The target was a DUF1492 domain-containing protein from Agathobaculum.

Target sequence: MTEVIMSKEELEHLRSLNRELEHDLRRLHELESAVSGRTSSISGLPHIGVLQDNVSLYISIIDELKRVIMDRVLESILEYAKLNAFINGIEDPLLRQILLYRYVDDLQWRQIAAQVGGDNTASSVRKIAERYLKTLPQGTAQKT

Starting minibinder sequence: QKYFSKALFKIVDREDGSVVSDLIDEDLDEEEKVKAAKKILKDYVKNSDKNDPTVKLFAFLFA

Modelled complex:
């Protein structure tokens, strides 16, 4: 079955979604560290007048952030299932490898060239990918 | 730092075709697909190395 079709817009959405997820995970770790530091340490610089009140606020923010992250993880799993089916329909193994490095690993073109090896350069792998992406349908958001 | 996008893709790529089939099934609505994705993630956490930082993160999200 080759009916799974993705647009370049959908592929870039995946990259954006996972960058947002990684940003949220870093923020979660920062908030957890702030709570632990405020409840168990006196060696940090105290925030004047709000230290104990901030613990309750941080816990509330952490709980909301956990829900946002879970929703994004589940969305990413769904999008990656679509990507997996799409990639498995591509016969060219070099093209599959380039697209996976670009859209799953979020590598720069020079990093992809280094990974795929041979005589490939940043320019050559980008050309291969972009030539293929031009053959895909336009994103559904574009109407004129 | 871990590449969480690679870990998430590995969840769907580690299964045979049955996992992907359920998640892209045109006959399922979005609620059913989300429910299936959540079950897959839960089973992944249950069956994986508890010391893996990515597994710990996913377990924390369920807590």
């Amino acid at each position: 079955m080759t009916e799974v079709i993705m647009s370049k817009e959908e592929l870039e959405h995946l990259r954006s979604l996972n960058r947002e997820l990684e940003h949220d995970l870093r923020r979660l770790h920062e908030l957890e560290s702030a709570v632990s530091g405020r409840t168990s340490s006196i060696s940090g610089l105290p925030h004047i007048g709000v230290l104990q009140d901030n613990v309750s606020l941080y816990i509330s923010i952490i709980d909301e952030l956990k829900r946002v992250i879970m929703d994004r993880v589940l969305e990413s799993i769904l999008e990656y299932a679509k990507l997996n089916a799409f990639i498995n329909g591509i016969e060219d193994p070099l093209l599959r490898q380039i697209l996976l490095y670009r859209y799953v690993d979020d590598l720069q073109w020079r990093q992809i060239a280094a990974q795929v090896g041979g005589d490939n350069t940043a320019s050559s792998v980008r050309k291969i990918a972009e030539r293929y992406l031009k053959t895909l349908p336009q994103g559904t958001a574009q109407k004129t | 730092q871990k590449y969480f996008s690679k870990a998430l893709f590995k969840i769907v790529d580690r299964e045979d075709g049955s996992v992907v089939s359920d998640l892209i099934d045109e006959d399922l609505d979005e609620e059913e697909k989300v429910k299936a994705a959540k079950k897959i993630l839960k089973d992944y956490v249950k069956n994986s190395d508890k010391n893996d930082p990515t597994v710990k993160l996913f377990a924390f999200l369920f807590a």

Every structure and binding outcome described here was a computed prediction, with no laboratory measurement behind it.

## Design 1

The binder received Leu23→Met + Glu30→Phe + Leu41→Val. Leu23 had rested on target Leu78 and Ala81, Glu30 had grazed Leu78, and Leu41, in the binder's third helix, had lain against Met70 and Ile77.

The result was a far poorer predicted binder, with no reliable placement on the target. Valine may have been too short to span Met70 and Ile77, but the substitutions could not be separated. The starting design remained the parent sequence.

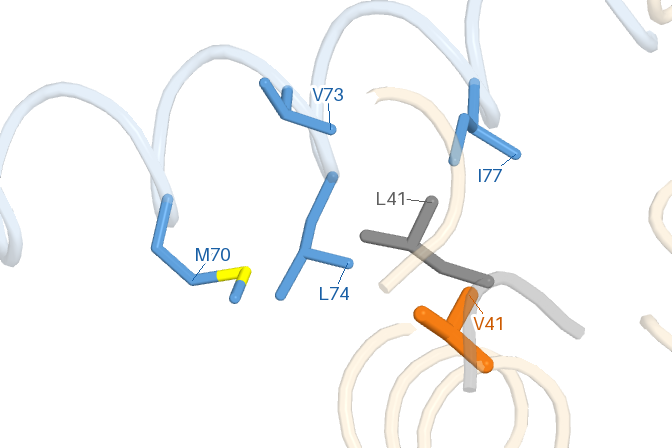
Leu41→Val, overlaid on the earlier pose near target Met70 and Ile77, with the old side chain gray, the new one orange and target residues blue. Each close-up shows one of several predicted models, with close polar atoms joined by dashes; the text follows the consensus of the predictions, so the two can differ.

## Design 2

Next came Lys6→Thr + Leu8→Arg + Phe60→Trp. In the first helix, Lys6 had brushed target Val104 and Asp105, and Leu8 had packed against Ile77 and Tyr80. Phe60, in the fourth, had met Leu28, Glu32 and Lys66.

This version was expected to be a weaker binder. Its pose shifted: Thr6 had no steady partner, Arg8 lay against target Asn18, and Trp60 kept only Lys66. A charge at position 8 probably suited the hydrophobic Ile77 surface badly.

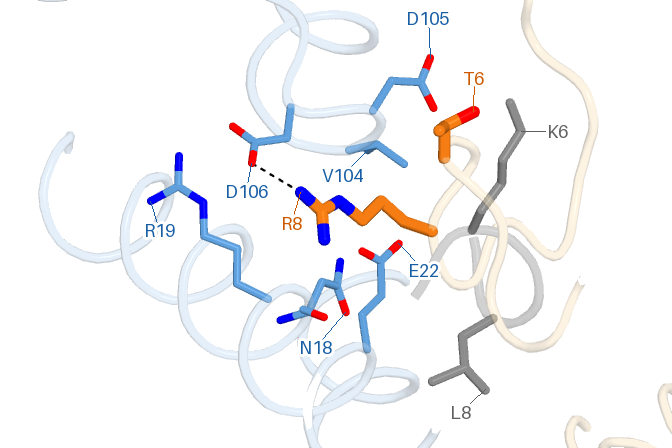
Leu8→Arg + Lys6→Thr near target Asn18, Val104 and Asp105, with the old binder overlaid on the new pose.

## Design 3

In Gln1→Tyr + Glu30→Thr + Leu61→Ile, the first two positions had little hold on the target, whereas Leu61, in the fourth helix, had nestled against target Lys66 and Ile69.

Predicted binding was much weaker, and no convincing complex emerged. Isoleucine branches closer to the backbone than leucine, so position 61 may have needed a particular shape as well as hydrophobicity.

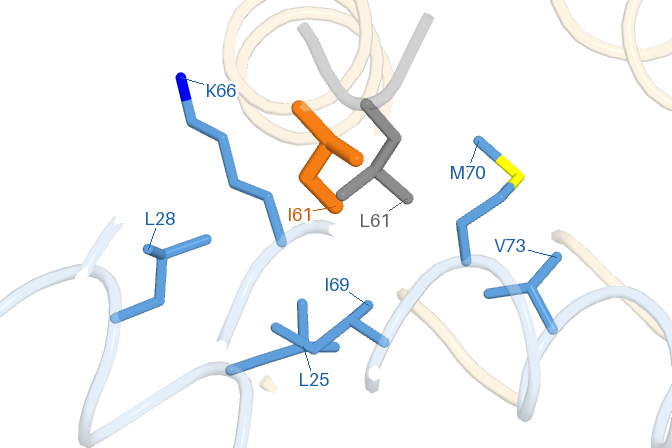
Leu61→Ile beside target Lys66 and Ile69.

## Design 4

This design carried Phe9→Met + Ile24→Tyr + Glu26→His. Phe9 had covered target Tyr80, Asn84, Leu100 and Val104; Ile24, in the second helix, had touched Ala81 and Lys82; and loop residue Glu26 had no regular partner.

It was a comparable predicted binder, and the parent sequence stayed. Met9 held only target Tyr80 and Asn84, while Tyr24 extended to Val4 and Ala85, perhaps offsetting the loss. His26 remained unengaged.

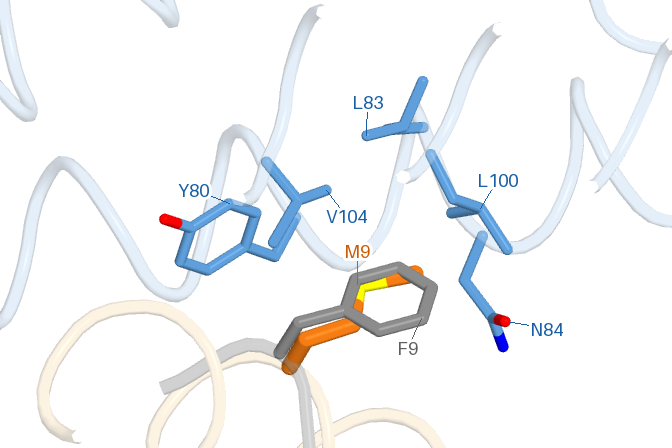
Phe9→Met among target Tyr80, Asn84, Leu100 and Val104.

## Design 5

Phe4→Trp + Leu61→Arg + Phe62→His replaced side chains that had lain on target Leu25, on Lys66 and Ile69, and on Met70, respectively.

The design was expected to be a much weaker binder and found no dependable pose. Arginine would have brought a positive charge beside target Lys66, and histidine a polar ring to Met70; either might have hurt.

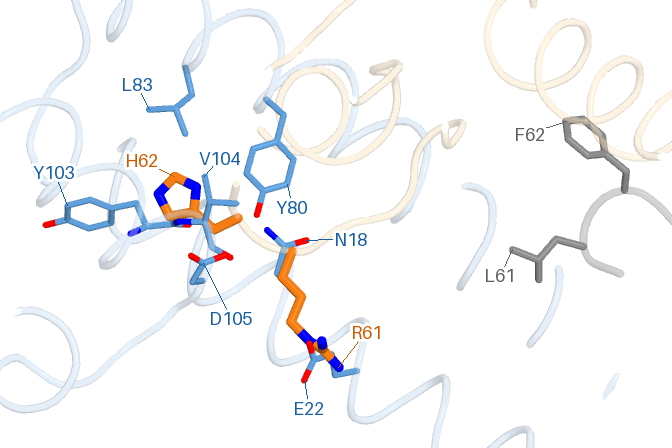
Leu61→Arg + Phe62→His, overlaid on the earlier pose, with target Asn18, Glu22, Tyr80 and Val104 drawn.

## Design 6

The substitutions were Asp13→Ser + Glu30→Ala + Phe58→Pro. Asp13 had hydrogen-bonded to target Asn84, Glu30 had skimmed Leu78, and Phe58 had leaned on Val73.

Together they gave a far poorer predicted binder that could not be placed with confidence. Proline lacks the backbone hydrogen a helix needs and may have distorted the fourth helix.

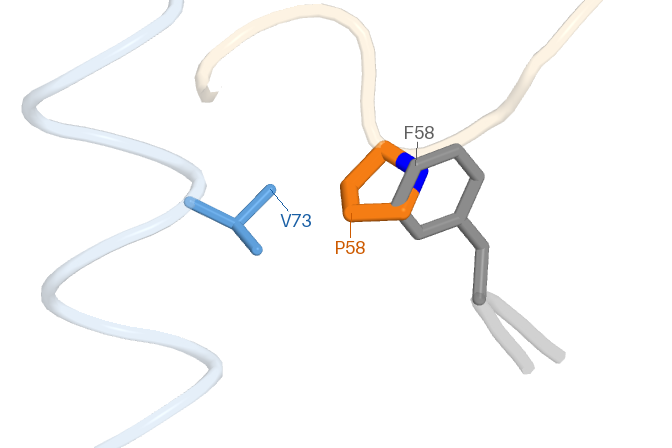
Phe58→Pro near target Val73, overlaid on the earlier pose.

## Design 7

Tyr3→Pro + Val20→Arg + Lys33→Arg involved a free loop residue, a valine against target Ala81 and Asn84, and a lysine along Leu78.

The design was expected to be about as strong a binder as the parent sequence, which was retained. Arg33 still lay on target Leu78, but Pro3 and Arg20 made no lasting contact, and binder Phe58 left Val73. The packing at positions 20 and 58 therefore seemed dispensable.

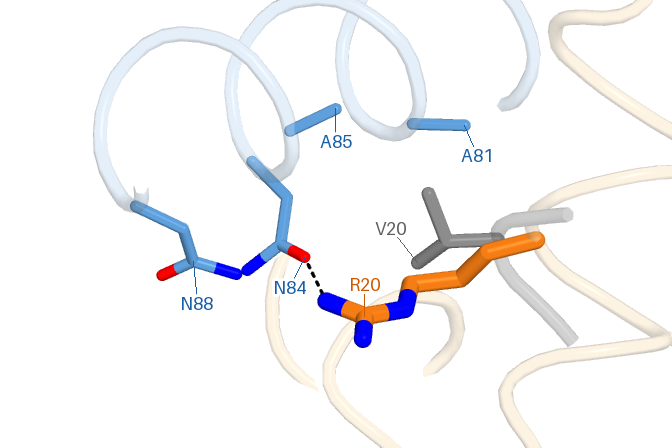
Val20→Arg near target Ala81 and Asn84.

## Design 8

With Leu23→Phe + Phe60→Glu + Phe62→Met, the affected contacts were Leu23 on target Leu78 and Ala81, Phe60 on Leu28, Glu32 and Lys66, and Phe62 on Met70.

This was a poorer predicted binder. Phe23 kept its predecessor's partners, Glu60 formed a salt bridge with target Lys66, and Met62 only brushed Met70. An exposed ion pair, competing with water, probably could not repay the lost aromatic packing.

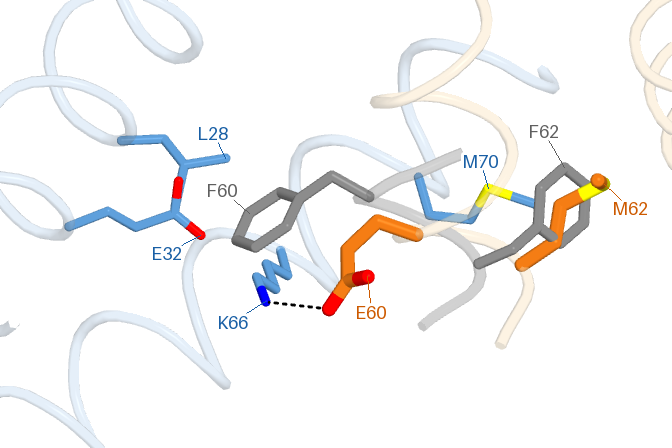
Phe60→Glu + Phe62→Met near target Leu28, Glu32, Lys66 and Met70.

## Design 9

Val12→Lys + Lys33→Ala + Leu61→Ala followed. Val12 had sat among target Ile77, Tyr80 and Ala81, Lys33 along Leu78, and Leu61 against Lys66 and Ile69.

A much weaker binder was expected. Lys12 turned to target Asn84, both alanines made only glancing contact, and binder Phe9 lost Tyr80. The likely costs were a charge in a snug hydrophobic site and a gap where Leu61 had been.

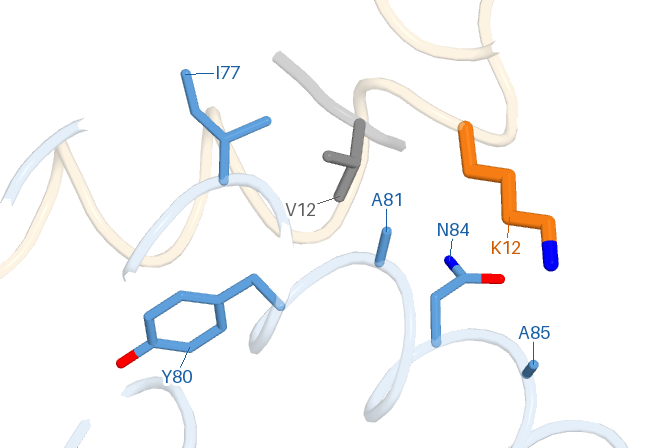
Val12→Lys near target Ile77, Tyr80, Ala81 and Asn84.

## Design 10

Before Ile24→Val + Leu57→Trp + Phe60→Tyr, Ile24 had touched target Ala81 and Lys82, Leu57 had met Leu25, and Phe60 had spanned Leu28, Glu32 and Lys66.

The design was neither a better nor a poorer predicted binder, and was not adopted. All the old partners remained; Val24 added target Val4, Trp57 added Leu28, and Tyr60 hydrogen-bonded to Glu32. These sites seemed to accept related side chains without rewarding extra contact.

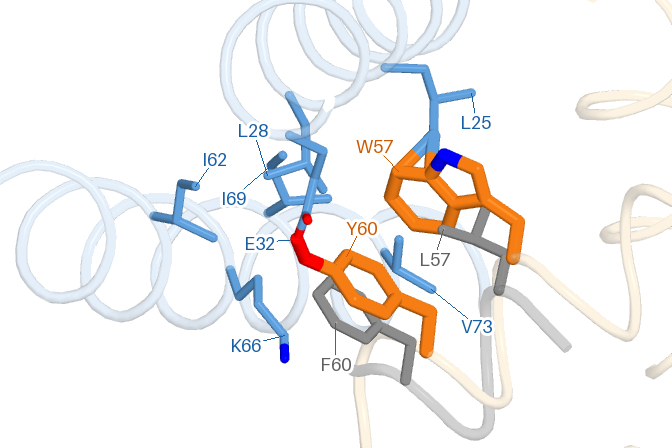
Phe60→Tyr + Leu57→Trp beside target Leu25, Leu28, Glu32 and Lys66.

## Design 11

Asp13→Tyr + Ile24→Asp + Leu41→Val altered the hydrogen-bond partner of target Asn84, the residue on Ala81 and Lys82, and the leucine bridging Met70 and Ile77.

It proved a far poorer predicted binder. Tyr13 merely rested on target Asn84, Asp24 disengaged, and Val41 scarcely reached Ile77. This supported the suspicion that valine was too short, although the other losses could also have mattered.

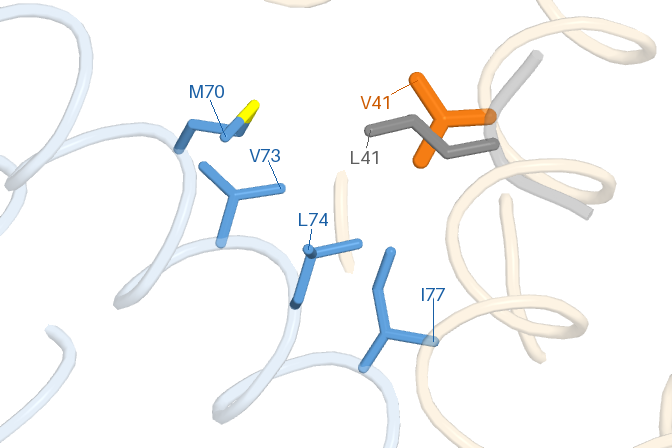
Leu41→Val beside target Met70 and Ile77.

## Design 12

This design combined Phe4→Met + Phe9→Met + Lys33→Ile. Phe4 had lain on target Leu25, Phe9 across Tyr80, Asn84, Leu100 and Val104, and Lys33 along Leu78.

It was expected to be a weaker binder. Met4 moved to target Leu21, Met9 missed Leu100, and Ile33 kept Leu78, which binder Ala37 lost. Since design 4 had tolerated Met9, either the other substitutions were responsible or Tyr24 had masked its cost there.

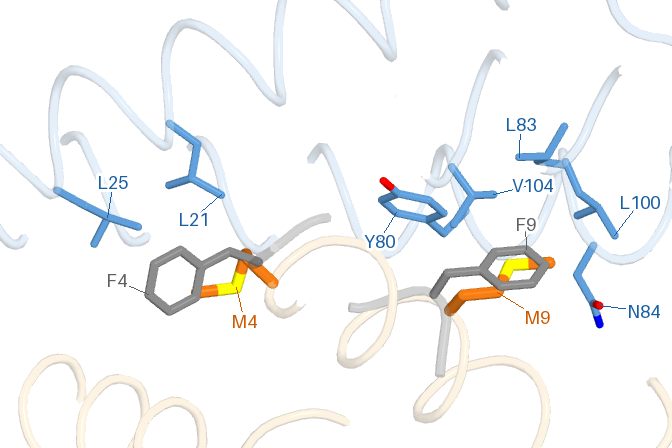
Phe9→Met + Phe4→Met with target Leu21, Leu25, Tyr80 and Leu100.

## Design 13

Tyr3→Pro + Lys38→Arg + Phe62→Leu changed an unengaged loop residue, the third-helix lysine on target Leu74, and the ring on Met70.

This was a better predicted binder and became the parent sequence. Arg38 and Leu62 kept the same partners, and Pro3 grazed target Glu22. Binder Lys6 gained a salt bridge to Asp105, and the backbones of Phe4 and Ala63 hydrogen-bonded to target Glu22 and Lys66, while Phe58 lost Val73 and Phe60 lost Glu32. Better seating of both chain ends may explain the gain, though no single substitution could be credited.

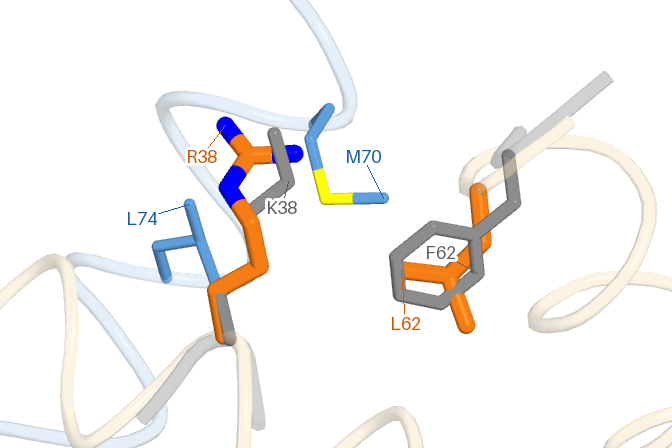
Lys38→Arg + Phe62→Leu against target Leu74 and Met70.

## Design 14

The new parent sequence received Asp13→Asn + Arg38→Lys + Leu61→Tyr. Here Asp13 had only brushed target Asn84, Arg38 had lain on Leu74, and Leu61 had fitted among Lys66, Ile69 and Met70.

A far poorer predicted binder resulted. Asn13 and Lys38 changed little, but Tyr61 moved to target Met70 and Leu74 and hydrogen-bonded to Asp71. Binder Leu57 left Leu25 and Leu41 left Met70, suggesting that the ring had displaced the fourth helix.

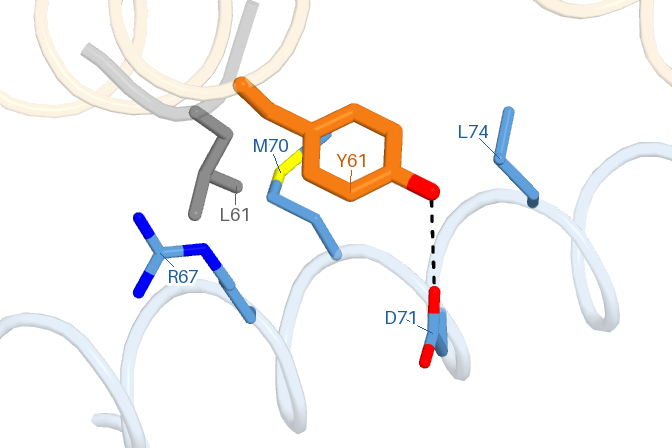
Leu61→Tyr near target Met70, Asp71 and Leu74, with the old binder overlaid on the new pose.

## Design 15

In Ala37→Trp + Leu61→Asp + Leu62→Ile, the alanine had sat against target Ile77 and Leu78, Leu61 against Lys66, Ile69 and Met70, and Leu62 against Met70.

The design was expected to be a much weaker binder, with no trustworthy pose. Tryptophan probably lacked room where a methyl group had fitted, and aspartate would have put a charge on a largely hydrophobic patch.

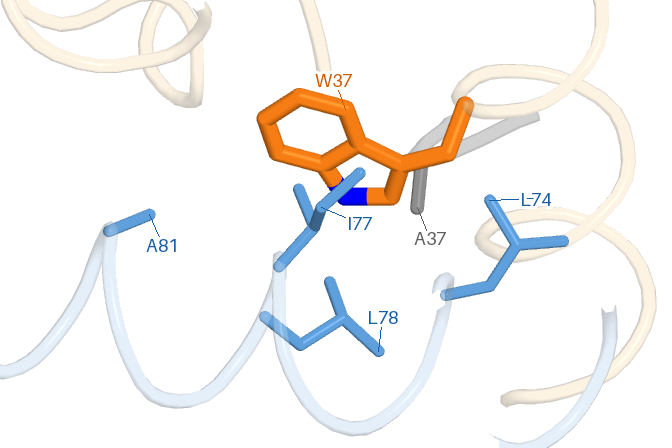
Ala37→Trp facing target Ile77 and Leu78.

## Design 16

The next set was Ser5→Ile + Ile24→Ala + Leu41→Arg. Ser5 had touched target Asn18 and Tyr80 and hydrogen-bonded to the Val104 backbone. Ile24 had met Ala81 and Lys82, and Leu41 Met70 and Ile77.

Predicted binding weakened sharply. Ile5 lay against target Asn18, Leu21 and Glu22 with no hydrogen bond, and Ala24 barely made contact. Arg41 stretched across Met70, Val73, Leu74 and Ile77 and bonded to the Met70 backbone, but burying its charge probably outweighed that reach.

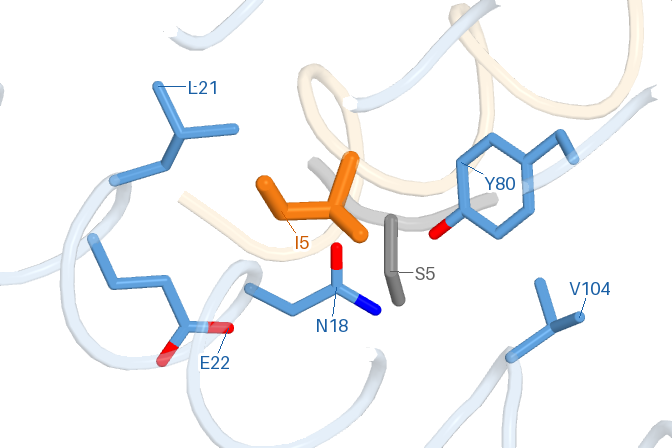
Ser5→Ile near target Asn18, Leu21, Glu22, Tyr80 and Val104.

## Design 17

Phe4→Pro + Lys6→Arg + Asp16→Pro came next. Phe4 had covered target Leu21, Leu25 and Val73, with its backbone bonded to Glu22. Lys6 had paired with Asp105, and loop residue Asp16 had no steady partner.

The design was expected to be a stronger binder and became the parent sequence. Pro4 kept only target Leu25, Arg6 preserved the salt bridge, and Pro16 stayed clear. Binder Pro3 settled on Glu22, and Ser5 exchanged its Val104 hydrogen bond for bonds to Asn18 and Tyr80. The contacts did not clearly explain the gain; the prolines may have stiffened their loops.

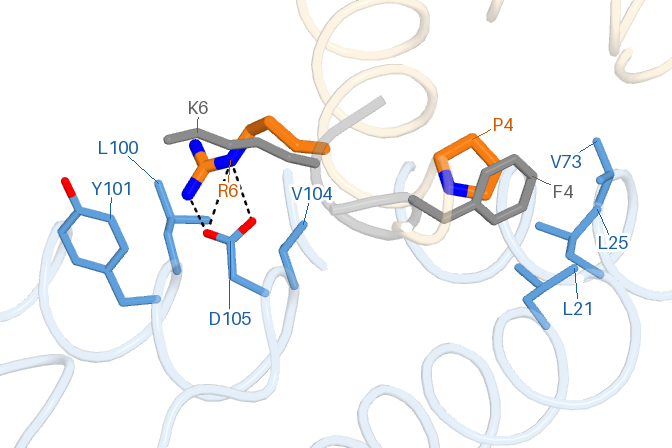
Phe4→Pro + Lys6→Arg near target Leu21, Leu25, Val73 and Asp105.

## Design 18

Phe60→Asp + Leu61→Tyr + Leu62→Glu rewrote the end of the fourth helix, where Phe60 had held target Lys66, Leu61 Lys66 and Ile69, and Leu62 Met70.

This was a far poorer predicted binder. Asp60 disengaged and Glu62 hardly touched target Met70. Tyr61 added Leu25, Leu28 and Met70, but binder Leu41 lost Ile77. The acids probably suited this hydrophobic surface poorly, and the ring may again have disturbed nearby packing.

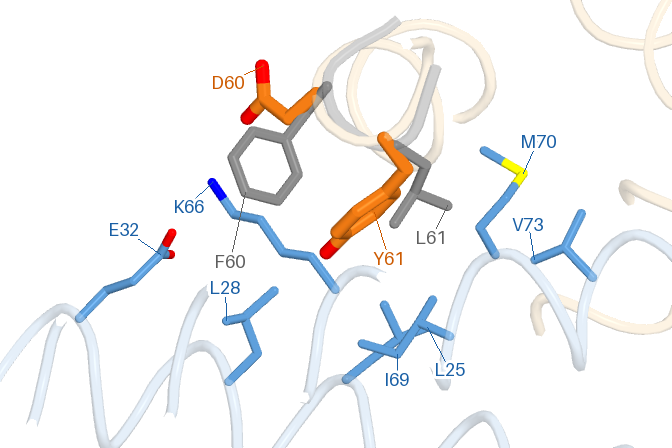
Leu61→Tyr + Phe60→Asp near target Leu25, Leu28, Lys66, Ile69 and Met70.

## What the predictions favored

Design 17 was the best overall, a better predicted binder than the start, with a confidently modelled interface. It carried Tyr3→Pro + Phe4→Pro + Lys6→Arg + Asp16→Pro + Lys38→Arg + Phe62→Leu.

Final sequence: QKPPSRALFKIVDREPGSVVSDLIDEDLDEEEKVKAARKILKDYVKNSDKNDPTVKLFAFLLA

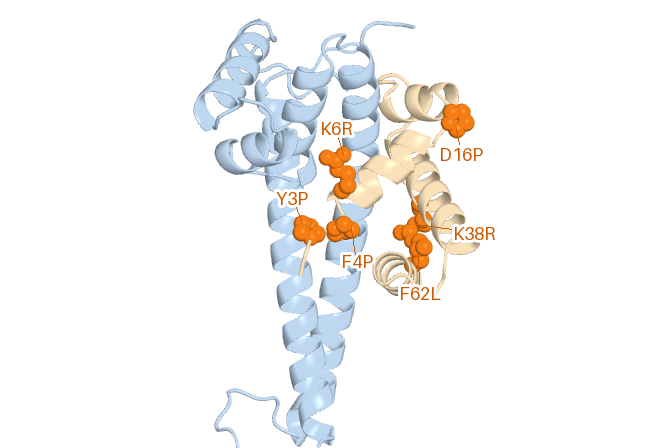
The final complex, with the target pale blue, the binder pale orange and side chains differing from the start as orange spheres.

Because substitutions came in groups, individual preferences remained inferences. The predictions favored close hydrophobic packing along the target helix from Lys66 to Asn84: binder Leu8 and Val12 around Ile77 and Tyr80, bulky Phe9 reaching Leu100 and Val104, Leu23 and a small Ala37 at Leu78, and a nonpolar side chain at 24 over Ala81. Leu41 and Leu61 appeared especially demanding, since every design replacing either was a far poorer predicted binder. Beside them, phenylalanine or tyrosine suited position 60, and leucine suited 62.

Around that core, the favored binder had Ser5 bonded to target Asn18 and Tyr80, a basic residue at 6 facing Asp105, Asp13 at Asn84, Arg38 along Leu74, and prolines at loop positions 3, 4 and 16. The predictions argued against charges at 8, 12, 41 and 60 to 62, bulk at 37, proline within the fourth helix, and trading well-fitted hydrophobic packing for a salt bridge.